# Nanobody variants against lumazine synthase

The target is bacterial 6,7-dimethyl-8-ribityllumazine synthase.

Target sequence: MIETFEGDHNAKGLRFGVVVSRFNDFITSNLLTGALEGFKESGVEETDLKILKVPGAFEIPQAAKKLCSTESFDAIVCLGAVIRGDTPHFDYICAETSRGIGQVGLDFNIPVLFGVLTTENLEQAVARSGSGSSNKGREAALAAVEMATMYKKL

Starting nanobody, numbered sequentially along the chain: QVQLVESGGGVVQPGRSLRLSCAASGSISSISMVGWYRQAPGKQRELVASIDIGSGTLNYADSVKGRFTISRDNSKNTMYLQMNSLKPEDTAVYYCYAITKVPHSYGVNKYRKYWGQGTQVTVSS

Predicted starting complex, target first:
């Protein structure tokens, strides 16, 4: 049998950070609600959560880095909503946000989850920030639990 | 700013129909999406139906497909929700909402959501 390690859904005693941007805040607040529900379902207590709010998606990677530099977390979840507008600004914001979030996870060797919506229109963003399993914030939180618990087994 | 006023709620028996209205006023030219949410006692708000203004796409929660119809009357700036074959589980406060595009969003779009005050729908014998 191949030695195999999988995460689970029991994150009691594990500590998570959340970085959430305010830009398009009614969407990002729904993502945050979904993430908090995912953490609660996994046994994470409120005292084991820390939330940083930032102005926009471009600030997410630097805030995530700050968290990783100053405190010990089992995983970080990044939440934001970038919706394409009429100039290339969208592409630069999405590219740097995605690249920076990935880099923080590699640099600090902890899971950093990408729950930032990068959509072509409002309809797509609303669809991905609804209740239940369609909420990408909830998905990111559950992935953070899976990654953190798998790492603990290594 | 957008103001939204719902009307048409009430108490009805199972199997009957109601039509909700939502009149919009204020900065209505910036509206990008409109729709209805509902909140049953002890539950979170859930999407019922929506219209994307630009594409014309309609969206419905699975629980209401085939029974509810969302529509607009552009001449009156009014949105409607026709609710047929009502069930006790449709009992909730129904909120209309509008999502507006905020001016001067440089290369990314910014939106703001507005809610009505809500109208009660009760389905019981």
């Amino acid at each position: 049998m191949i030695e195999t390690f999988e995460g689970d859904h029991n994150a009691k005693g594990l500590r998570f950070g959340v970085v959430v941007s305010r830009f398009n805040d009614f969407i990002t607040s729904n993502l945050l609600t979904g993430a908090l529900e995912g953490f609660k379902e996994s046994g994470v207590e409120e005292t084991d959560l820390k939330i940083l709010k930032v102005p926009g998606a471009f600030e997410i990677p630097q805030a995530a880095k700050k968290l990783c530099s100053t405190e010990s977390f089992d995983a970080i979840v990044c939440l934001g909503a970038v919706i394409r507008g009429d100039t290339p600004h969208f592409d630069y914001i999405c590219a740097e946000t995605s690249r920076g979030i990935g880099q923080v996870g590699l640099d600090f060797n902890i899971p950093v989850l990408f729950g930032v919506l990068t959509t072509e229109n409002l309809e797509q963003a609303v669809a991905r920030s609804g209740s239940g399993s369609s909420n990408k914030g909830r998905e990111a939180a559950l992935a953070a639990v899976e990654m953190a618990t798998m790492y603990k087994k290594l | 700013q957008v103001q939204l006023v719902e009307s048409g709620g009430g108490v009805v028996q199972p199997g009957r129909s109601l039509r909700l209205s939502c009149a919009a006023s204020g900065s209505i030219s910036s509206i990008s999406m409109v729709g209805w949410y509902r909140q049953a006692p002890g539950k979170q708000r859930e999407l019922v139906a929506s219209i994307d203004i630009g594409s014309g796409t309609l969206n419905y929660a699975d629980s209401v497909k085939g029974r509810f119809t969302i529509s607009r009357d552009n001449s009156k700036n009014t949105m409607y929700l026709q609710m047929n074959s009502l069930k006790p589980e449709d009992t909730a406060v129904y909120y209309c909402y509008a999502i507006t595009k905020v001016p001067h969003s440089y290369g990314v779009n910014k939106y703001r959501k507005y809610w009505g005050q809500g109208t009660q729908v009760t389905v019981s014998s």

Every structure and outcome here is a computed prediction, and none rests on a binding measurement.

## D52F

The nanobody's Asp52, in CDR2, sits close to the like charge of the target's Glu123. With phenylalanine there, the variant ranks level with the starting design, and the swap is not kept.

The ring lies against the target's helical Leu122, Glu123 and Val126, and the binder's Ser55 and Thr57 gain hydrogen bonds to Glu123. However, binder Met33 loses Leu122 and Glu123, and framework Gln44 loses its hydrogen bond to target Glu37. Gains and losses may simply cancel.

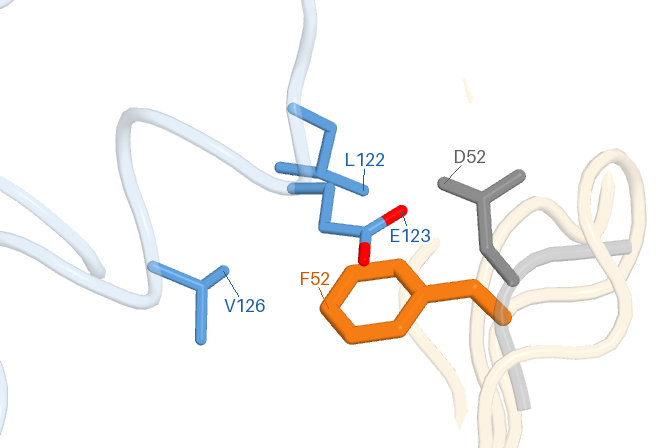
D52F beside target Leu122, Glu123 and Val126, with the old side chain gray, the new one orange and target residues blue. Here and below, any dashes link polar atoms that lie close in one sampled model; only those that persist from model to model count as bonds in the text.

## I99L

Ile99, in the binder's CDR3, rests against target Phe26 and Leu122. The leucine variant underperforms in silico and is dropped.

Leucine reaches the same partners, but its surroundings shift. Binder Tyr37 and Tyr97 meet Phe26 while Tyr111 loses it; Tyr37 also bonds to target Asn30, and Gln44 lets go of Glu37. Isoleucine branches nearer the backbone, which may suit this hydrophobic patch better.

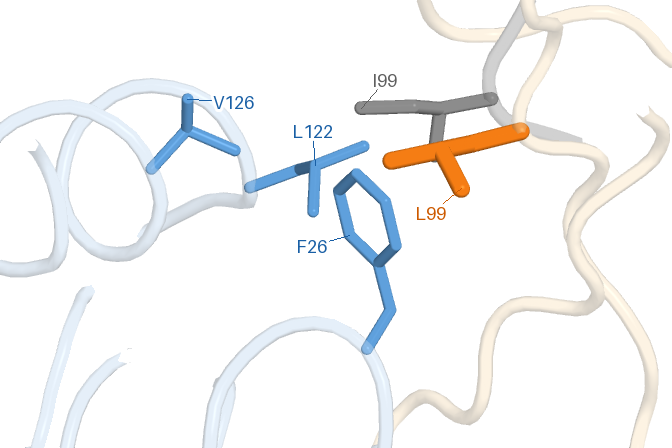
I99L with target Phe26, Leu122 and Val126.

## D52F/R112E

The swap of Asp52, next to target Glu123, is paired with a charge reversal at CDR3 Arg112, which only grazes target Phe26. The calculation has no real preference, so the starting sequence remains the working design.

Phe52 behaves as it does alone, and Glu112 finds no lasting partner. Charge at this peripheral position appears to matter little.

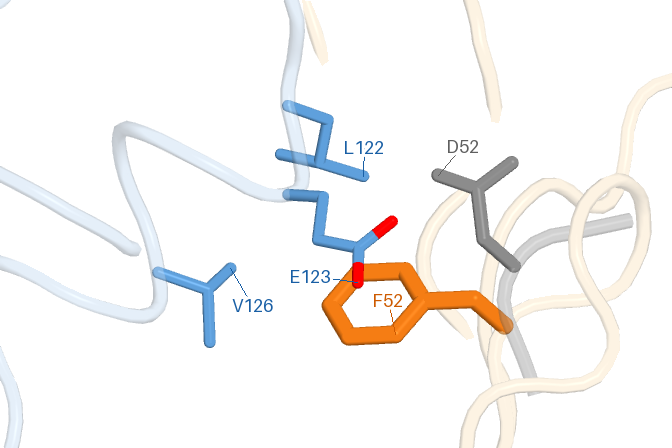
D52F with target Leu122, Glu123 and Val126.

## D52F/V108L

Here Asp52, beside Glu123, changes along with CDR3 Val108, which nestles among target Phe23, Val82, His89 and Phe90. The result is another tie, and neither swap is retained.

Leu108 touches the same residues as valine, and Phe52 repeats its earlier trade of contacts. This largely aromatic pocket seems to accept either aliphatic side chain.

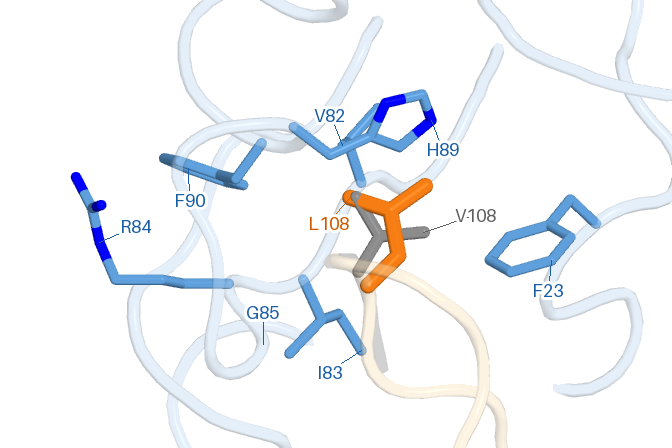
V108L with target Phe23, Val82, Ile83, Arg84, Gly85, His89 and Phe90.

## M33Q/V108L/N109G

In CDR1, Met33 lies against target Leu122, Glu123 and Val126, while Val108 occupies the aromatic pocket. Its neighbor Asn109 bonds through its backbone to target Asn24 and Ile83, leans on Ile83 and hydrogen-bonds to the Arg84 backbone. This variant is favored by the calculation and becomes the working design.

Gln33 only brushes the helix, where binder Asp52 now contacts Glu123 and Ser55 bonds to it. Leu108 keeps Phe23, His89 and Phe90. Gly109 preserves the backbone bonds despite having no side chain. Its flexibility may help the loop settle, though no single swap can take the credit.

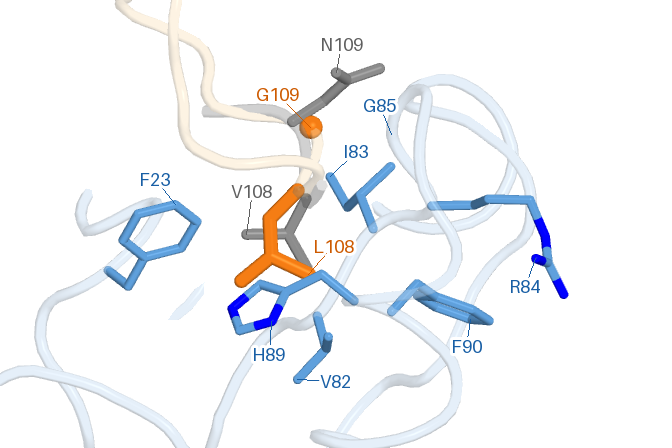
V108L and N109G with target Phe23, Val82, Ile83, Arg84, Gly85, His89 and Phe90.

## Q33M/S55T/L108V

Two swaps are reversions: Gln33 skims target Leu122 and Val126, and Leu108 sits against Phe23, His89 and Phe90. The third replaces CDR2 Ser55, which hydrogen-bonds to Glu123. The combination ranks lower than the working design and is set aside.

Met33 regains its helix contacts and Val108 keeps leucine's partners, but Thr55 hardly reaches Glu123. The lost hydrogen bond is a plausible cost, although the reversions may contribute.

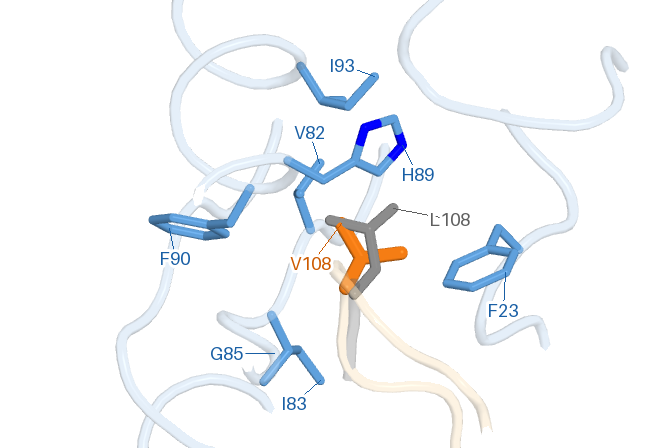
L108V with target Phe23, Val82, Ile83, Gly85, His89, Phe90 and Ile93.

## T57K/Y106L/G109N

CDR2 Thr57 hydrogen-bonds to target Glu123. In CDR3, Tyr106 lightly touches Thr87 and His89, and Gly109 makes backbone bonds to Asn24 and Ile83. By the score, this variant is far inferior, and it is discarded.

Lys57 forms a salt bridge with Glu123, Asn109 adds contacts with Ile83 and Arg84, and Leu106 only grazes His89. These contacts do not explain the drop. An exposed salt bridge may be worth little, and asparagine may constrain the loop.

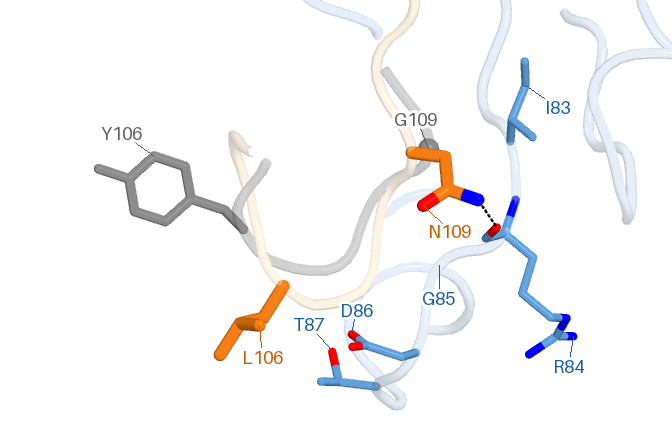
G109N and Y106L with target Ile83, Arg84, Gly85, Asp86 and Thr87.

## S55G/G107L

Binder Ser55 bonds to target Glu123, and CDR3 Gly107 pairs backbone to backbone with target Gly85. The calculation strongly disfavors the double swap, leaving the working design unchanged.

Gly55 has no stable contact. Leu107 bonds to the Asp86 backbone instead and presses against Asp86 and Thr87. Meanwhile, binder Leu108 loses Phe23 and Phe90, and Gly109 loses its bond to Ile83. A side chain at 107 probably pushes the loop out of its seat.

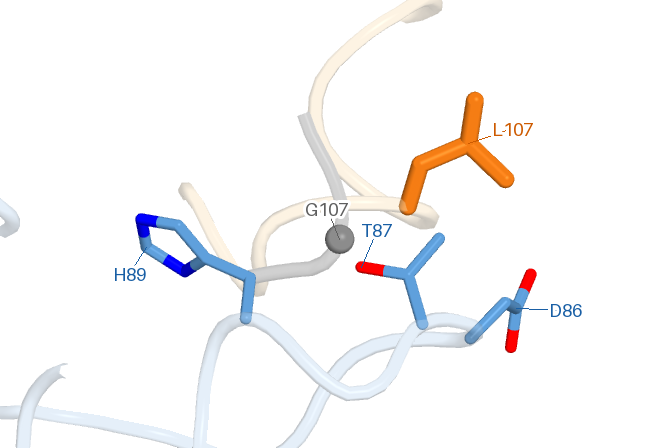
G107L with target Asp86, Thr87 and His89.

## D52F/H104D

Asp52 now touches the like-charged target Glu123, whereas CDR3 His104 has no consistent partner. This pair outperforms the working design in silico and replaces it.

Phe52 covers Leu122, Glu123 and Val126, and Asp104 meets target Phe23. D52F made no difference earlier, when it cost Met33 its contacts; with Gln33 already largely off the helix, the ring may come at less expense. H104D could equally be responsible, as it is never tried alone.

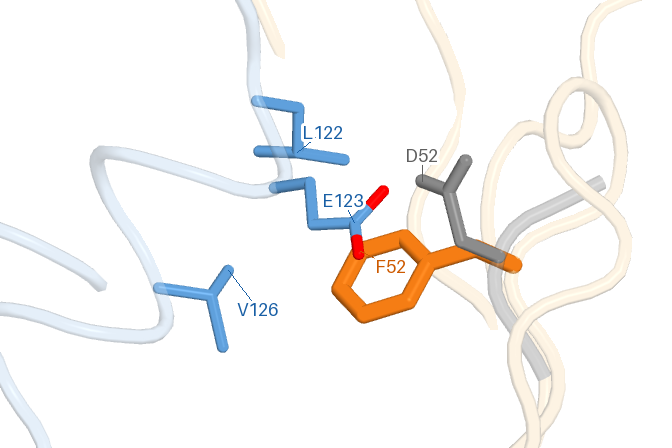
D52F with target Leu122, Glu123 and Val126.

## G107E/L108M/Y111L

In the working design's CDR3, Gly107 bonds to the backbone of target Asp86, and Leu108 fills the aromatic pocket. Tyr111 lies against Phe26, Ile83 and Leu122, with a backbone bond to Asn24. The triple swap ranks far lower and is not carried forward.

Leu111 keeps tyrosine's partners, but Glu107 merely skims His89, and Met108 retains only that histidine. The binder's Tyr106–Thr87 and Gly109–Ile83 bonds disappear, as does the Asp104 contact with Phe23. A new bond from binder Lys101 to the Arg84 backbone evidently cannot compensate. Again, losing Gly107 may unseat the loop.

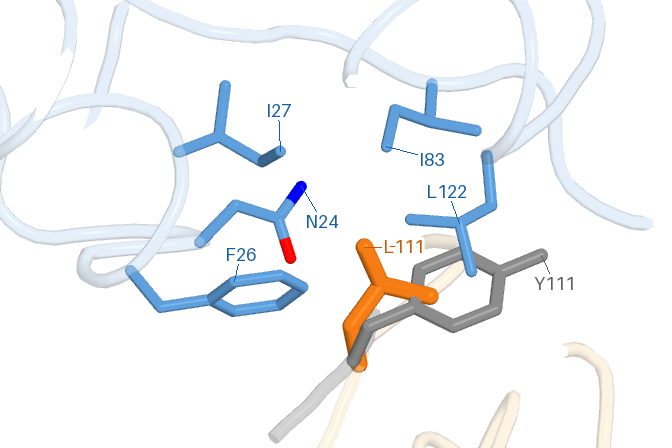
Y111L with target Asn24, Phe26, Ile27, Ile83 and Leu122.

## D104E/L108F

Binder Asp104 and Leu108 both touch target Phe23, and the leucine also meets His89 and Phe90. Enlarging both gives a variant that underperforms by a wide margin in silico, so neither swap stays.

Phe108 reaches additionally to Val82 and Ile93, while Glu104 leaves Phe23 and just brushes Asp86. Binder Tyr106 and Gly107 lose their backbone bonds to Thr87 and Asp86. The larger ring may gain pocket contacts at the price of displacing the loop.

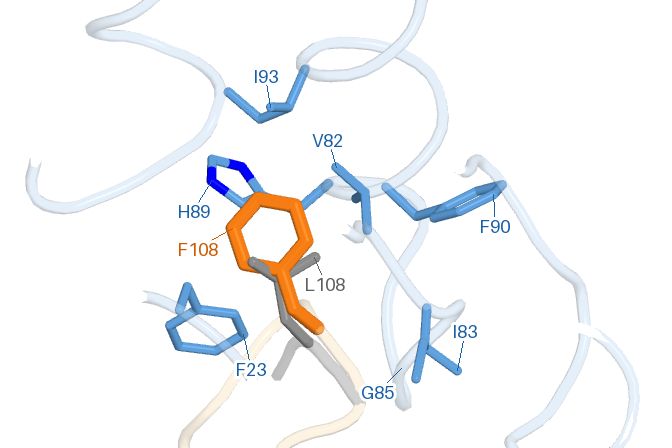
L108F with target Phe23, Val82, Ile83, Gly85, His89, Phe90 and Ile93.

## I99L/K110E

Ile99 rests against target Phe26 and Leu122, and CDR3 Lys110 lies along Phe23. The pair is disfavored by the calculation and dropped.

Both new side chains keep the old partners. Binder Gly107 gains a backbone bond to Gly85, but Asp104 loses Phe23 and Tyr106 loses its bond to Thr87. Since I99L also ranks lower alone, it may account for the result without any harm from the charge reversal.

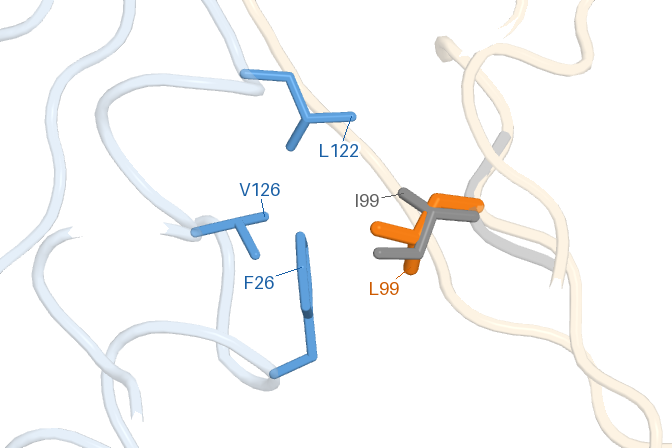
I99L with target Phe26, Leu122 and Val126.

## D104L/Y106R/L108R

Asp104 touches target Phe23, Tyr106 rests on His89 and bonds through its backbone to Thr87, and Leu108 sits in the pocket. The variant proves much inferior by the score, and the working design stands.

Leu104 has no steady partner and Arg106 scarcely meets His89. Arg108 reaches Phe23, Val82, His89 and Ile93, while binder Gly107 exchanges its Asp86 backbone bond for bonds to Gly85 and Phe90. Placing a charge in a hydrophobic pocket is likely costly, as may be the loss of the tyrosine contacts.

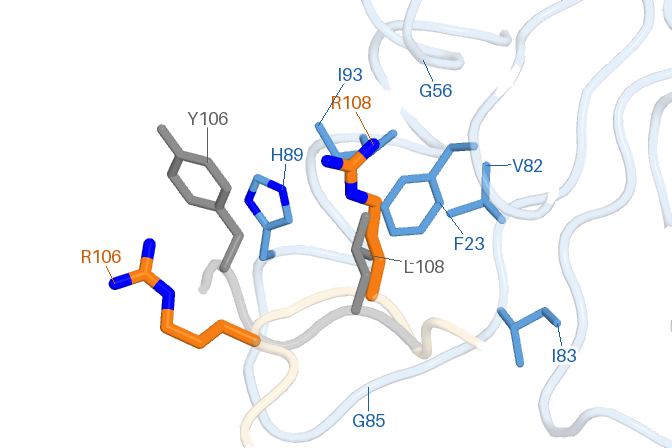
L108R and Y106R with target Phe23, Gly56, Val82, Ile83, Gly85, His89 and Ile93.

## Y97S

Tyr97, at the base of the binder's CDR3, makes no sustained contact with the target. The serine variant ranks higher and becomes the working design.

Ser97 makes none either, so the interface contacts offer no explanation. The smaller residue might alter how CDR3 sits on the nanobody's own framework.

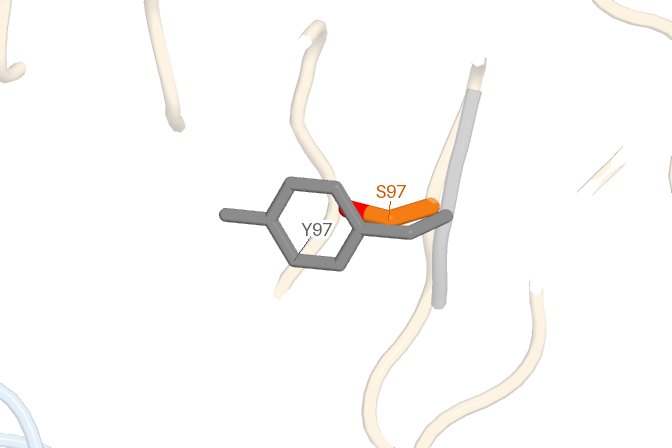
Y97S, with no target residue close enough to be drawn.

## F52L/T57H/G109T

Binder Phe52 covers target Leu122, Glu123 and Val126, and Thr57 both touches and hydrogen-bonds to Glu123. Gly109 holds its backbone bonds to Asn24 and Ile83. The calculation heavily disfavors this set, which is not kept.

Leu52 touches only Glu123, His57 hardly reaches it, and binder Ser55 and Tyr106 lose their hydrogen bonds. Thr109 adds contacts with Ile83 and Arg84, much as asparagine does. A looser hold on the helix is a likely cause, and the loss of glycine may add to it.

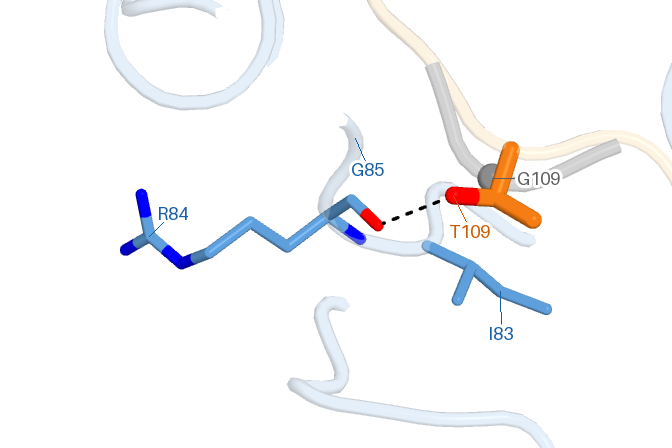
G109T with target Ile83, Arg84 and Gly85.

## The resulting design

The best design carries M33Q/D52F/Y97S/H104D/V108L/N109G. It ranks far higher than the start, and its interface is predicted with confidence.

Final sequence: QVQLVESGGGVVQPGRSLRLSCAASGSISSISQVGWYRQAPGKQRELVASIFIGSGTLNYADSVKGRFTISRDNSKNTMYLQMNSLKPEDTAVYYCSAITKVPDSYGLGKYRKYWGQGTQVTVSS

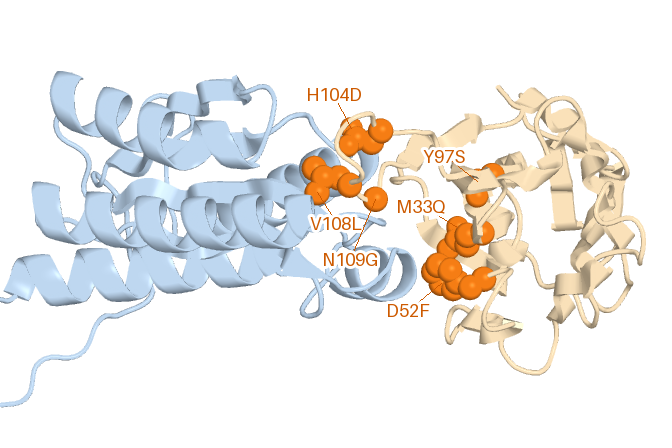
The final complex, with the target pale blue, the binder pale orange and side chains that differ from the start as orange spheres.

## What this target wants

The predictions favor a CDR3 whose backbone bonds to the target: binder Tyr106 to Thr87, Gly107 to Asp86, Gly109 to Ile83 and Asn24, and Tyr111 to Asn24. Glycine appears preferable at 107 and 109, although both are only ever changed alongside other positions.

Position 108 is best served by a medium-sized, branched aliphatic residue against target Phe23, His89 and Phe90. Target Phe26 and Leu122 take the binder's Ile99 and Tyr111, with isoleucine preferred over leucine at 99. Binder Asp104 and Lys110 add contact with Phe23, and Lys113 with Phe26.

On the target's Leu122–Val126 helix, the favored arrangement is a phenylalanine at binder position 52, accompanied by Gln33, with the small hydroxyl-bearing Ser55 and Thr57 bonding to Glu123. Away from the interface, serine is favored over tyrosine at 97.

The calculations argue against combinations that put a side chain at 107, bulk or charge at 108, or residues that give up the hydrogen bonds to Glu123. Extra side-chain contacts alone are a poor guide, since several of the lowest-ranking variants gain them while losing backbone bonds.